Engineer: The target is the YCII-related domain-containing protein from Bacteroidota, and the binder is a nanobody numbered straight along its chain.
Target sequence: MNNNSDEQISTASSKAGLKQMFFILWTMGENFPAKKTFTSTELSRHESYLRQAFREGKLLMAALFENGSGIITLVEAENEIEVQKFVRTNPDVVDKKLSARIKACKPVYWKNYQT
Starting binder sequence: QVQLQESGGGLVQAGGSLRLSCAASGGLNSNIYLAWFRQAPGKAREFAAGIFLLDDSTDYEDSVKGRFTISRDNAKNTMYLQMNSLKPEDTAVYYCAAFGLVLSVEFDLPTPDDYWGKGTQVTVSS

This is the structural model for those sequences.
């Protein structure tokens, strides 16, 4: 009866408090300032929001696209509802300066990266 | 379509209390996150408090925890924000907002449309 051990491993992973992981793709919204990129001062509120999430342990990774067109973040959240609250309360999303897409994910490979 | 109407704002002295109301017209289903945002002059709208209609779970911004209480009355389709121990820093236009949330996440979560009231002014004098 090998199915029971596989179920227990999956259940134990969920019950052991492993949080769900989500990629969030942050892109320019309809009110994004013309001729600016994500490194501009117009995004200072977004940068502060990410830094606070990082201090709180929610943010696992953030990367800026080389062409300045967007930011991708990997976050932990209790569930899909909490990640949506995280996105919808962002001041730049509220002001439609940023748009966001959320995709649930499961890590397959994780290698430490030193910058 | 959901339409939201705030009421209960006004002028109050520091240390005082106000209760804001947000009446919703149109259908609110259980997948709605209701929230209060506030906007001080020259600042962005900032989240203050929220309640998820599915399970009545509540969230508060750190600066208002212990002073503000969000609640709702299902029979009246109305959300409330009880604001106690008000400070001059709480002076802002307060907005009611409704966000449709998606309950399952298999591939993408779109950012659904949101609904906003017109706001109600709260002024806290020293």
């Amino acid at each position: 009866m090998n199915n029971n051990s596989d179920e227990q491993i999956s259940t134990a992973s969920s019950k052991a408090g492993l949080k769900q992981m989500f990629f969030i793709l942050w892109t320019m919204g309809e009110n994004f300032p013309a001729k600016k990129t994500f490194t501009s001062t117009e995004l200072s509120r977004h940068e502060s929001y990410l830094r606070q999430a990082f201090r709180e342990g929610k943010l696992l990774m953030a990367a800026l696209f080389e062409n300045g067109s967007g930011i991708i973040t990997l976050v932990e959240a209790e569930n899909e509802i909490e990640v949506q609250k995280f996105v919808r309360t962002n001041p730049d999303v509220v002001d439609k300066k940023l748009s966001a897409r959320i995709k649930a994910c499961k890590p397959v490979y994780w290698k430490n990266y030193q910058t | 379509q959901v339409q939201l109407q705030e009421s209960g704002g006004g002028l109050v002295q520091a240390g005082g209390s106000l209760r804001l109301s947000c009446a919703a017209s149109g259908g609110l289903n259980s997948n709605i996150y209701l929230a209060w945002f506030r906007q001080a002059p020259g600042k962005a709208r900032e989240f203050a408090a929220g309640i998820f209609l599915l399970d009545d779970s509540t969230d508060y911004e750190d600066s208002v925890k212990g002073r503000f209480t969000i609640s709702r009355d299902n029979a009246k389709n109305t959300m409330y924000l009880q604001m106690n121990s008000l400070k001059p820093e709480d002076t802002a236009v307060y907005y009611c907002a409704a966000f449709g949330l998606v309950l399952s996440v298999e591939f993408d979560l779109p950012t659904p449309d949101d609904y906003w009231g017109k706001g109600t002014q709260v002024t806290v004098s020293s």
Every structure and binding outcome discussed here is computed by a structure prediction model; none has been measured.

Engineer: The first step is P112A, late in the binder's CDR3. Does P112A leave the predicted affinity of the binder intact?

Analyst: Yes, predicted affinity is about intact, so the starting design stays the running best. Pro112 has no lasting contact with the target in the starting pose, and Ala112 has none either. The one visible change is elsewhere: the binder's Leu101 now also rests against Arg88 on a target helix. The likely reason for the small effect is that the trimmed side chain wasn't touching anything on the target.

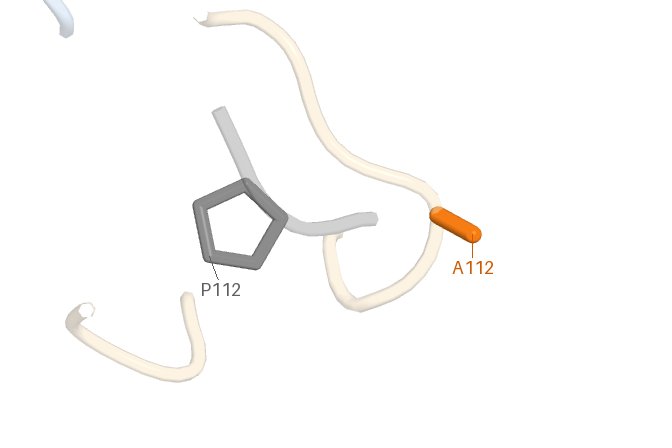
P112A in close-up, with the old binder laid onto the new pose; the old side chain is gray and the new one orange, and no target residue (these would be blue) is close enough to be drawn. Dashes in these pictures mark polar contacts in a single prediction; the text follows the consensus of the predictions, so the two can differ.

Engineer: Next, from the same starting design, a pair: D59K in CDR2 and S104T in CDR3. Is this variant likely to gain or lose affinity for the target?

Analyst: Likely to lose affinity, and by a large margin in the predictions. The running best is unchanged. Asp59 forms a salt bridge with the target's Lys85, although the target's Glu82, also negative, sits nearby. Ser104 only grazes Glu80. With both mutations the model finds no placement it trusts, so there are no new contacts to read. A plausible reason is charge: Lys59 would face Lys85 with the same sign. S104T came along too, so the loss can't be pinned on D59K alone.

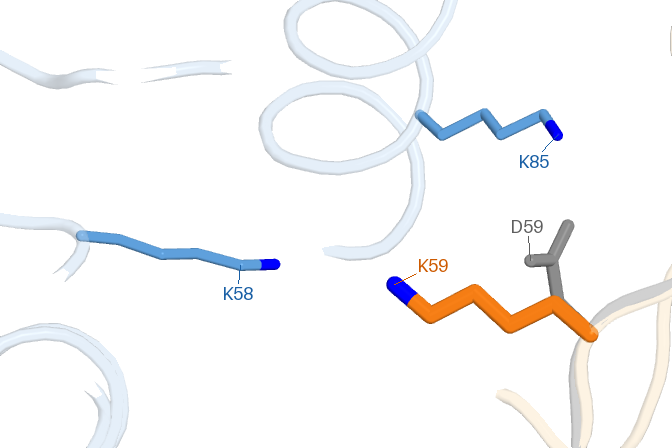
D59K in close-up, with the variant laid onto the earlier design's pose and target residues Lys58 and Lys85 drawn.

Engineer: Now D114G, near the end of CDR3. In the computational model, does it tighten or loosen the complex with the target?

Analyst: Neither; the modelled complex ranks about the same, and the starting design remains the running best. Asp114 makes only marginal contact with the target's Arg88, and Gly114 does no more. The rest of CDR3 rearranges, though. Val105 trades Ala104 for Gln84, Ile102 and Lys103, while Leu103 leaves Ile81 and Asp108 loses its salt bridge with Arg101. Those gains and losses may roughly cancel.

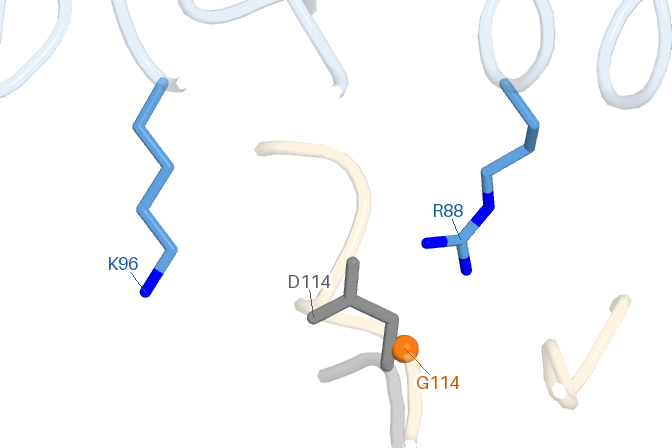
D114G in close-up, with target residues Arg88 and Lys96 drawn.

Engineer: I'm planning to introduce V102F and F107M together, both in CDR3. What happens to binding?

Analyst: Predicted binding stays about where it is, and the pair isn't carried forward. Residue 102 meets the target's Gln84 through a backbone hydrogen bond, which Phe102 keeps. Phe107 starts out only brushing Ile102; Met107 packs against Gln84 and Ile102 and adds a backbone-to-backbone hydrogen bond with Ile102. Leu101 also reaches Lys85. Why these extra contacts bring no predicted gain isn't clear from the pose.

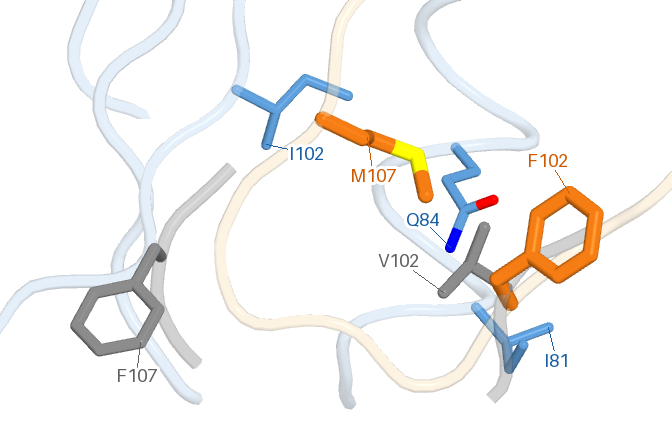
F107M and V102F in close-up, with the old binder laid onto the new pose and target residues Ile81, Gln84 and Ile102 drawn.

Engineer: True or false: relative to the running best, L109N in CDR3 would favor binding to the target?

Analyst: True, according to the predictions; it ranks better and becomes the running best. That is not obvious from residue 109 itself. Leu109 packs on the target's Gln84 and Ile102, and Asn109 has no lasting contact at all. The whole pose shifts. Val105 now packs on Phe22, Gln84 and Ile102, while Ala44 loses Arg45, Leu103 loses Ile81 and Asp108 loses its salt bridge with Arg101. The better burial of Val105 may account for the gain, but the contacts don't settle it.

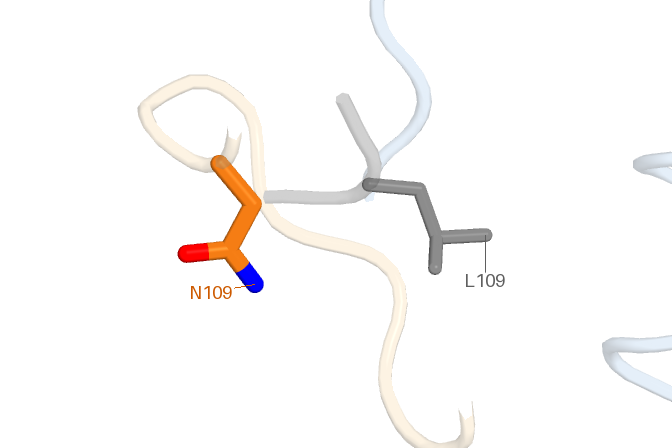
L109N in close-up, with the old binder laid onto the new pose; no target residue is close enough to be drawn.

Engineer: Working from the Asn109 design, take Tyr33 in CDR1. If Y33E were made, would binding to the target suffer?

Analyst: Yes, predicted binding would suffer badly, and the Asn109 design stays the running best. Tyr33 lies against the target's Lys85. Glu33 carries a charge that should suit a lysine, yet the model no longer settles on a dependable pose. The likely inference is that the tyrosine's broad aromatic surface matters here, and that an opposite charge doesn't replace it.

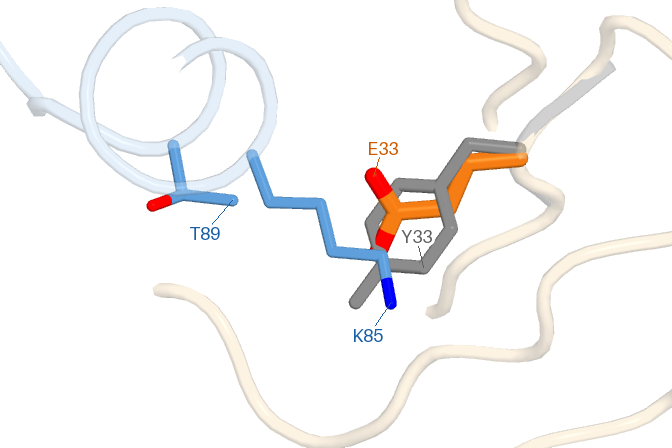
Y33E in close-up, with the variant laid onto the earlier design's pose and target residues Lys85 and Thr89 drawn.

Engineer: What about a greasy side chain at the same place? Does Y33L leave the predicted affinity intact?

Analyst: No, predicted affinity drops, though less severely than with Y33E. The running best stands. Leu33 still packs on Lys85, and Phe52 in CDR2 now touches that lysine as well. Keeping the contact is evidently not enough in the model. This fits the idea that the aromatic ring, more than hydrophobicity alone, is what suits Lys85.

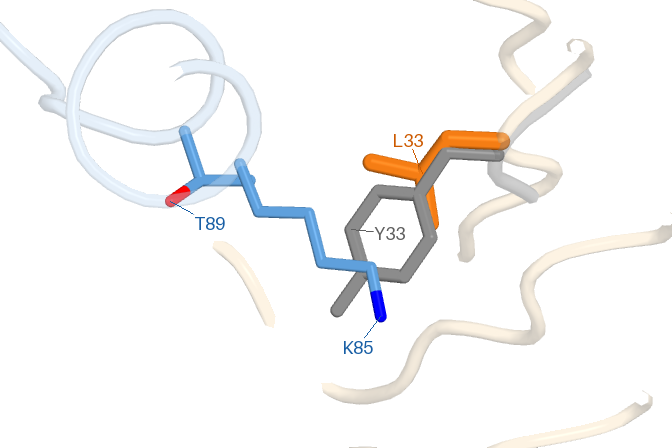
Y33L in close-up, with target residues Lys85 and Thr89 drawn.

Engineer: The next step joins F52L in CDR2 with V105Y in CDR3. Is the variant likely to gain or lose affinity?

Analyst: Likely to lose affinity, a plain drop in the predictions, so it isn't kept. Leu52 holds on to the target's Ile81, as Phe52 did. Val105 sits among Phe22, Glu80, Gln84, Ile102 and Lys103; Tyr105 keeps Phe22 and Glu80, picks up Ala104, and gives up the other three. Glu106 also loses its backbone-to-backbone hydrogen bond with Ile102. Tyrosine may be too bulky for Val105's place, but F52L could share the blame.

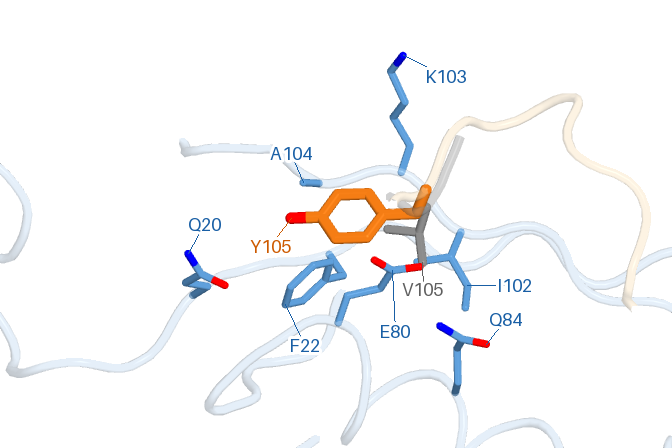
V105Y in close-up, with target residues Gln20, Phe22, Glu80, Gln84, Ile102, Lys103 and Ala104 drawn.

Engineer: Back to Tyr33, this time Y33Q together with V102M in CDR3. In the computational model, does the pair tighten or loosen the complex?

Analyst: It loosens the complex, by a wide margin, and the running best is unchanged. Before the change, Tyr33 packs on Lys85 and Val102 gives its backbone hydrogen bond to Gln84. Afterwards the model offers no pose worth reading. Gln33 is polar and lacks a ring, which fits the earlier losses at this position, but V102M can't be cleared from this step.

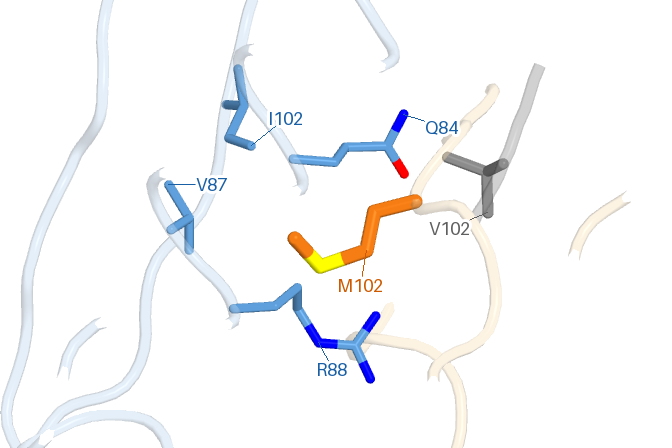
V102M in close-up, with the variant laid onto the earlier design's pose and target residues Gln84, Val87, Arg88 and Ile102 drawn.

Engineer: I'm planning to introduce F99V and F107L, two CDR3 phenylalanines cut down to smaller hydrophobics. What happens to binding?

Analyst: Predicted binding decreases, and the pair is dropped. Val99 still packs on the target's Arg88. Phe107 spans Phe23, Leu25, Arg101, Ile102 and Lys103, whereas Leu107 keeps only the last three, while adding backbone hydrogen bonds to Arg101 and Ile102. Phe52 and Ser57 also pick up Lys85. The likely cost is lost aromatic surface, though the step doesn't show which phenylalanine matters more.

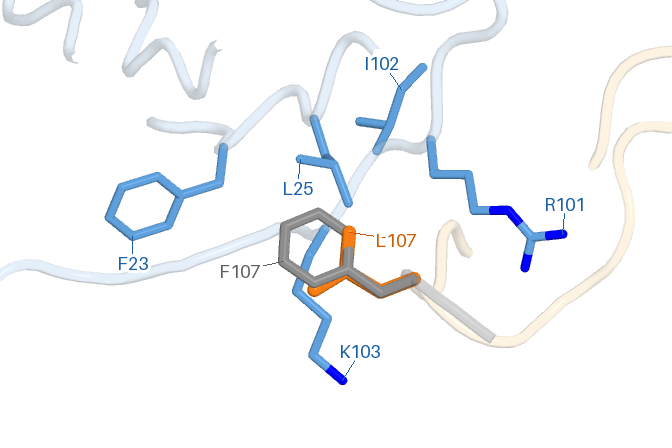
F107L in close-up, with target residues Phe23, Leu25, Arg101, Ile102 and Lys103 drawn.

Engineer: True or false: relative to the running best, Y33R with P112L would favor binding to the target?

Analyst: False; the predictions have it strongly disfavoring binding, and the running best stays. Tyr33 packs on Lys85, and in this pose Pro112 makes a backbone hydrogen bond to Arg88. With both mutations no reliable pose remains. Arg33 would bring a positive charge up to a lysine, a likely source of repulsion, but P112L may contribute.

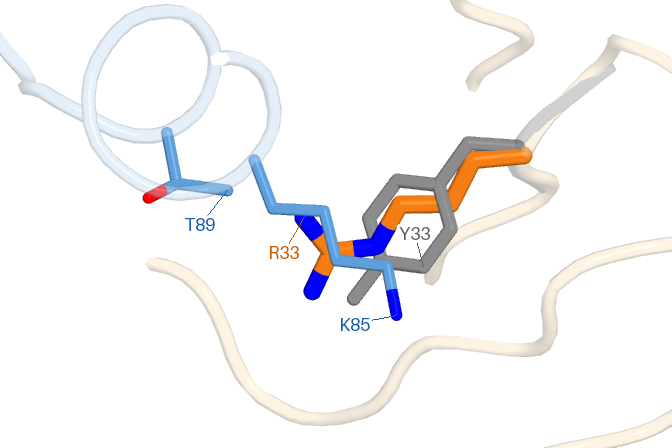
Y33R in close-up, with the variant laid onto the earlier design's pose and target residues Lys85 and Thr89 drawn.

Engineer: If F52D in CDR2 and V105S in CDR3 were made together, would binding to the target suffer?

Analyst: Yes, predicted binding would suffer heavily, so nothing is carried forward. Asp52 swaps Ile81 for Lys85, with a salt bridge. Ser105 hydrogen-bonds to Glu80 but loses Val105's packing, and Glu106 loses its backbone pairing with Ile102. The new polar contacts apparently don't repay the lost hydrophobic ones, whichever mutation costs more.

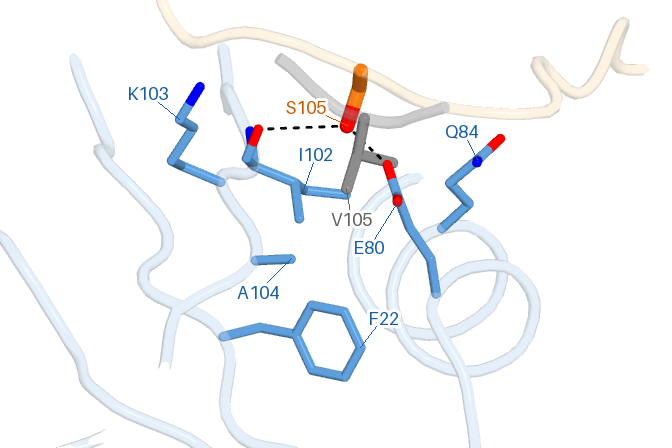
V105S in close-up, with target residues Phe22, Glu80, Gln84, Ile102, Lys103 and Ala104 drawn.

Engineer: Next come S57D in CDR2 and F99Y in CDR3. Does this pair leave the predicted affinity intact?

Analyst: No, predicted affinity drops sharply, and the running best holds. Ser57 lies at the edge of Lys85, and Phe99 packs on Arg88. The variant has no trustworthy pose, so the contacts can't explain the result. Asp57 might even have been expected to suit a lysine, and Tyr99 keeps an aromatic ring. Neither mutation can be singled out.

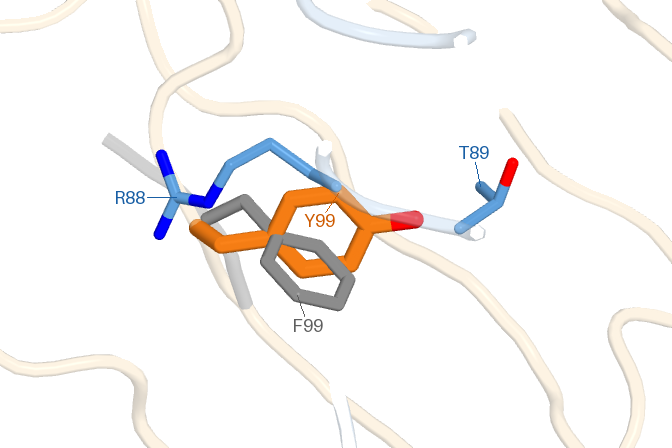
F99Y in close-up, with the variant laid onto the earlier design's pose and target residues Arg88 and Thr89 drawn.

Engineer: Now E106D, paired with N109V, which revisits the position changed earlier. Is the variant likely to gain or lose affinity?

Analyst: Likely to gain affinity: it ranks better in the predictions and becomes the running best. Asp106 keeps everything Glu106 had, namely the backbone-to-backbone hydrogen bond with Ile102 and the salt bridge with Lys103. Val109, like Asn109, has no lasting target contact. The additions are in neighbors: Val105 gains a backbone hydrogen bond to Glu80, and Phe107 gains backbone pairing with Ile102. Those may help, but the two mutations can't be separated.

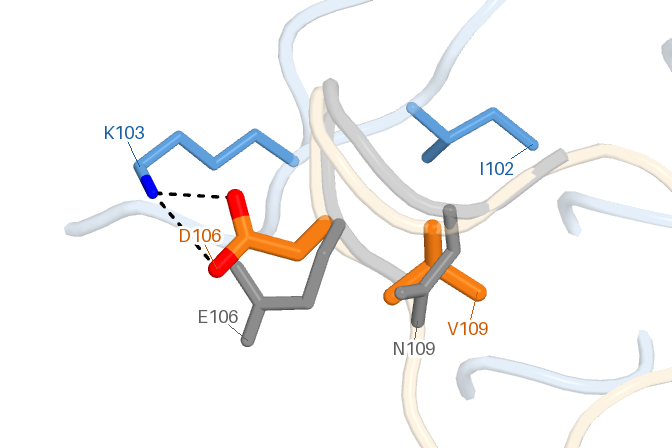
E106D and N109V in close-up, with target residues Ile102 and Lys103 drawn.

Engineer: From that design, take G100L in CDR3. In the computational model, does it tighten or loosen the complex?

Analyst: Neither; the modelled complex ranks about the same, and the running best is retained. Gly100 contacts Arg88 through a backbone hydrogen bond, and Leu100 preserves it. Thr111 also gains a side-chain hydrogen bond to the backbone of the target's Ala100. Since residue 100 works through its backbone, a new side chain plausibly matters little.

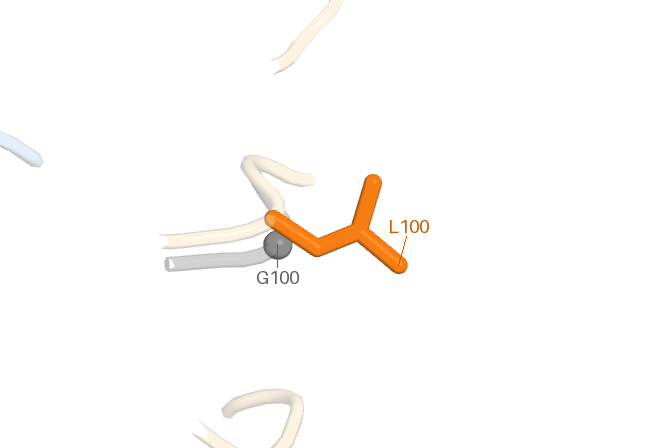
G100L in close-up; no target residue is close enough to be drawn.

Engineer: Which design finishes as the overall best?

Analyst: The one carrying E106D and N109V. Against the starting binder it differs by E106D and L109V, and it is predicted to rank far better.
Final binder sequence: QVQLQESGGGLVQAGGSLRLSCAASGGLNSNIYLAWFRQAPGKAREFAAGIFLLDDSTDYEDSVKGRFTISRDNAKNTMYLQMNSLKPEDTAVYYCAAFGLVLSVDFDVPTPDDYWGKGTQVTVSS

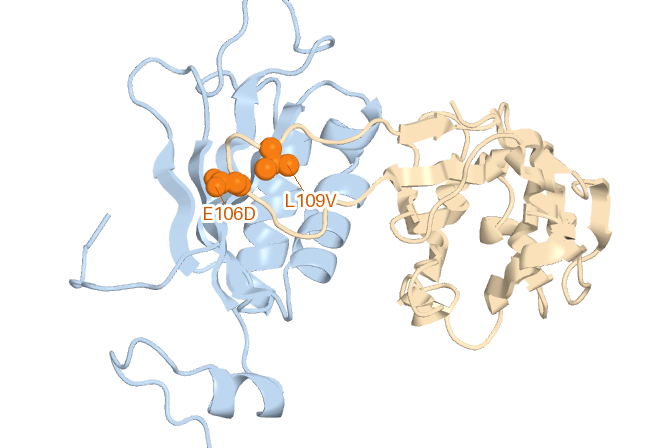
The whole final complex, with the target pale blue, the binder pale orange, and the side chains that differ from the start shown as orange spheres.

Engineer: So what does this target want from a binder?

Analyst: The predictions favor an aromatic residue at 33, set against Lys85. Tyrosine outranks leucine and glutamate when each is tried alone, and the glutamine and arginine variants, each with a partner mutation, also fall far behind. Asp59 is best left negative beside Lys85, though its only test included S104T.

In CDR3, the predictions favor a compact hydrophobic residue at 105, among Phe22, Glu80, Gln84 and Ile102; tyrosine and serine both came with losses, each alongside a change at Phe52. Phe52 itself is worth keeping against Ile81, with the same doubt. Phe99 on Arg88 and Phe107 across the strand residues also look worth keeping, but less firmly: F107M with V102F changed little in the starting pose. An acidic residue at 106 suits Lys103, and aspartate appears in the best design.

Positions 100 and 114 tolerate the single changes tried, as 112 did in the starting pose. Position 109 needs no direct contact: both replacements for leucine came with predicted gains, one of them alongside E106D. The framework contacts, from Phe37, Phe47 and Trp116 to Thr89 and Val94 and from Arg45 to Asp95, were never varied, so their importance is untested.

What to avoid, as the predictions have it, is giving up aromatic or hydrophobic packing for a new charge or hydrogen bond, or judging a mutation by its contacts alone.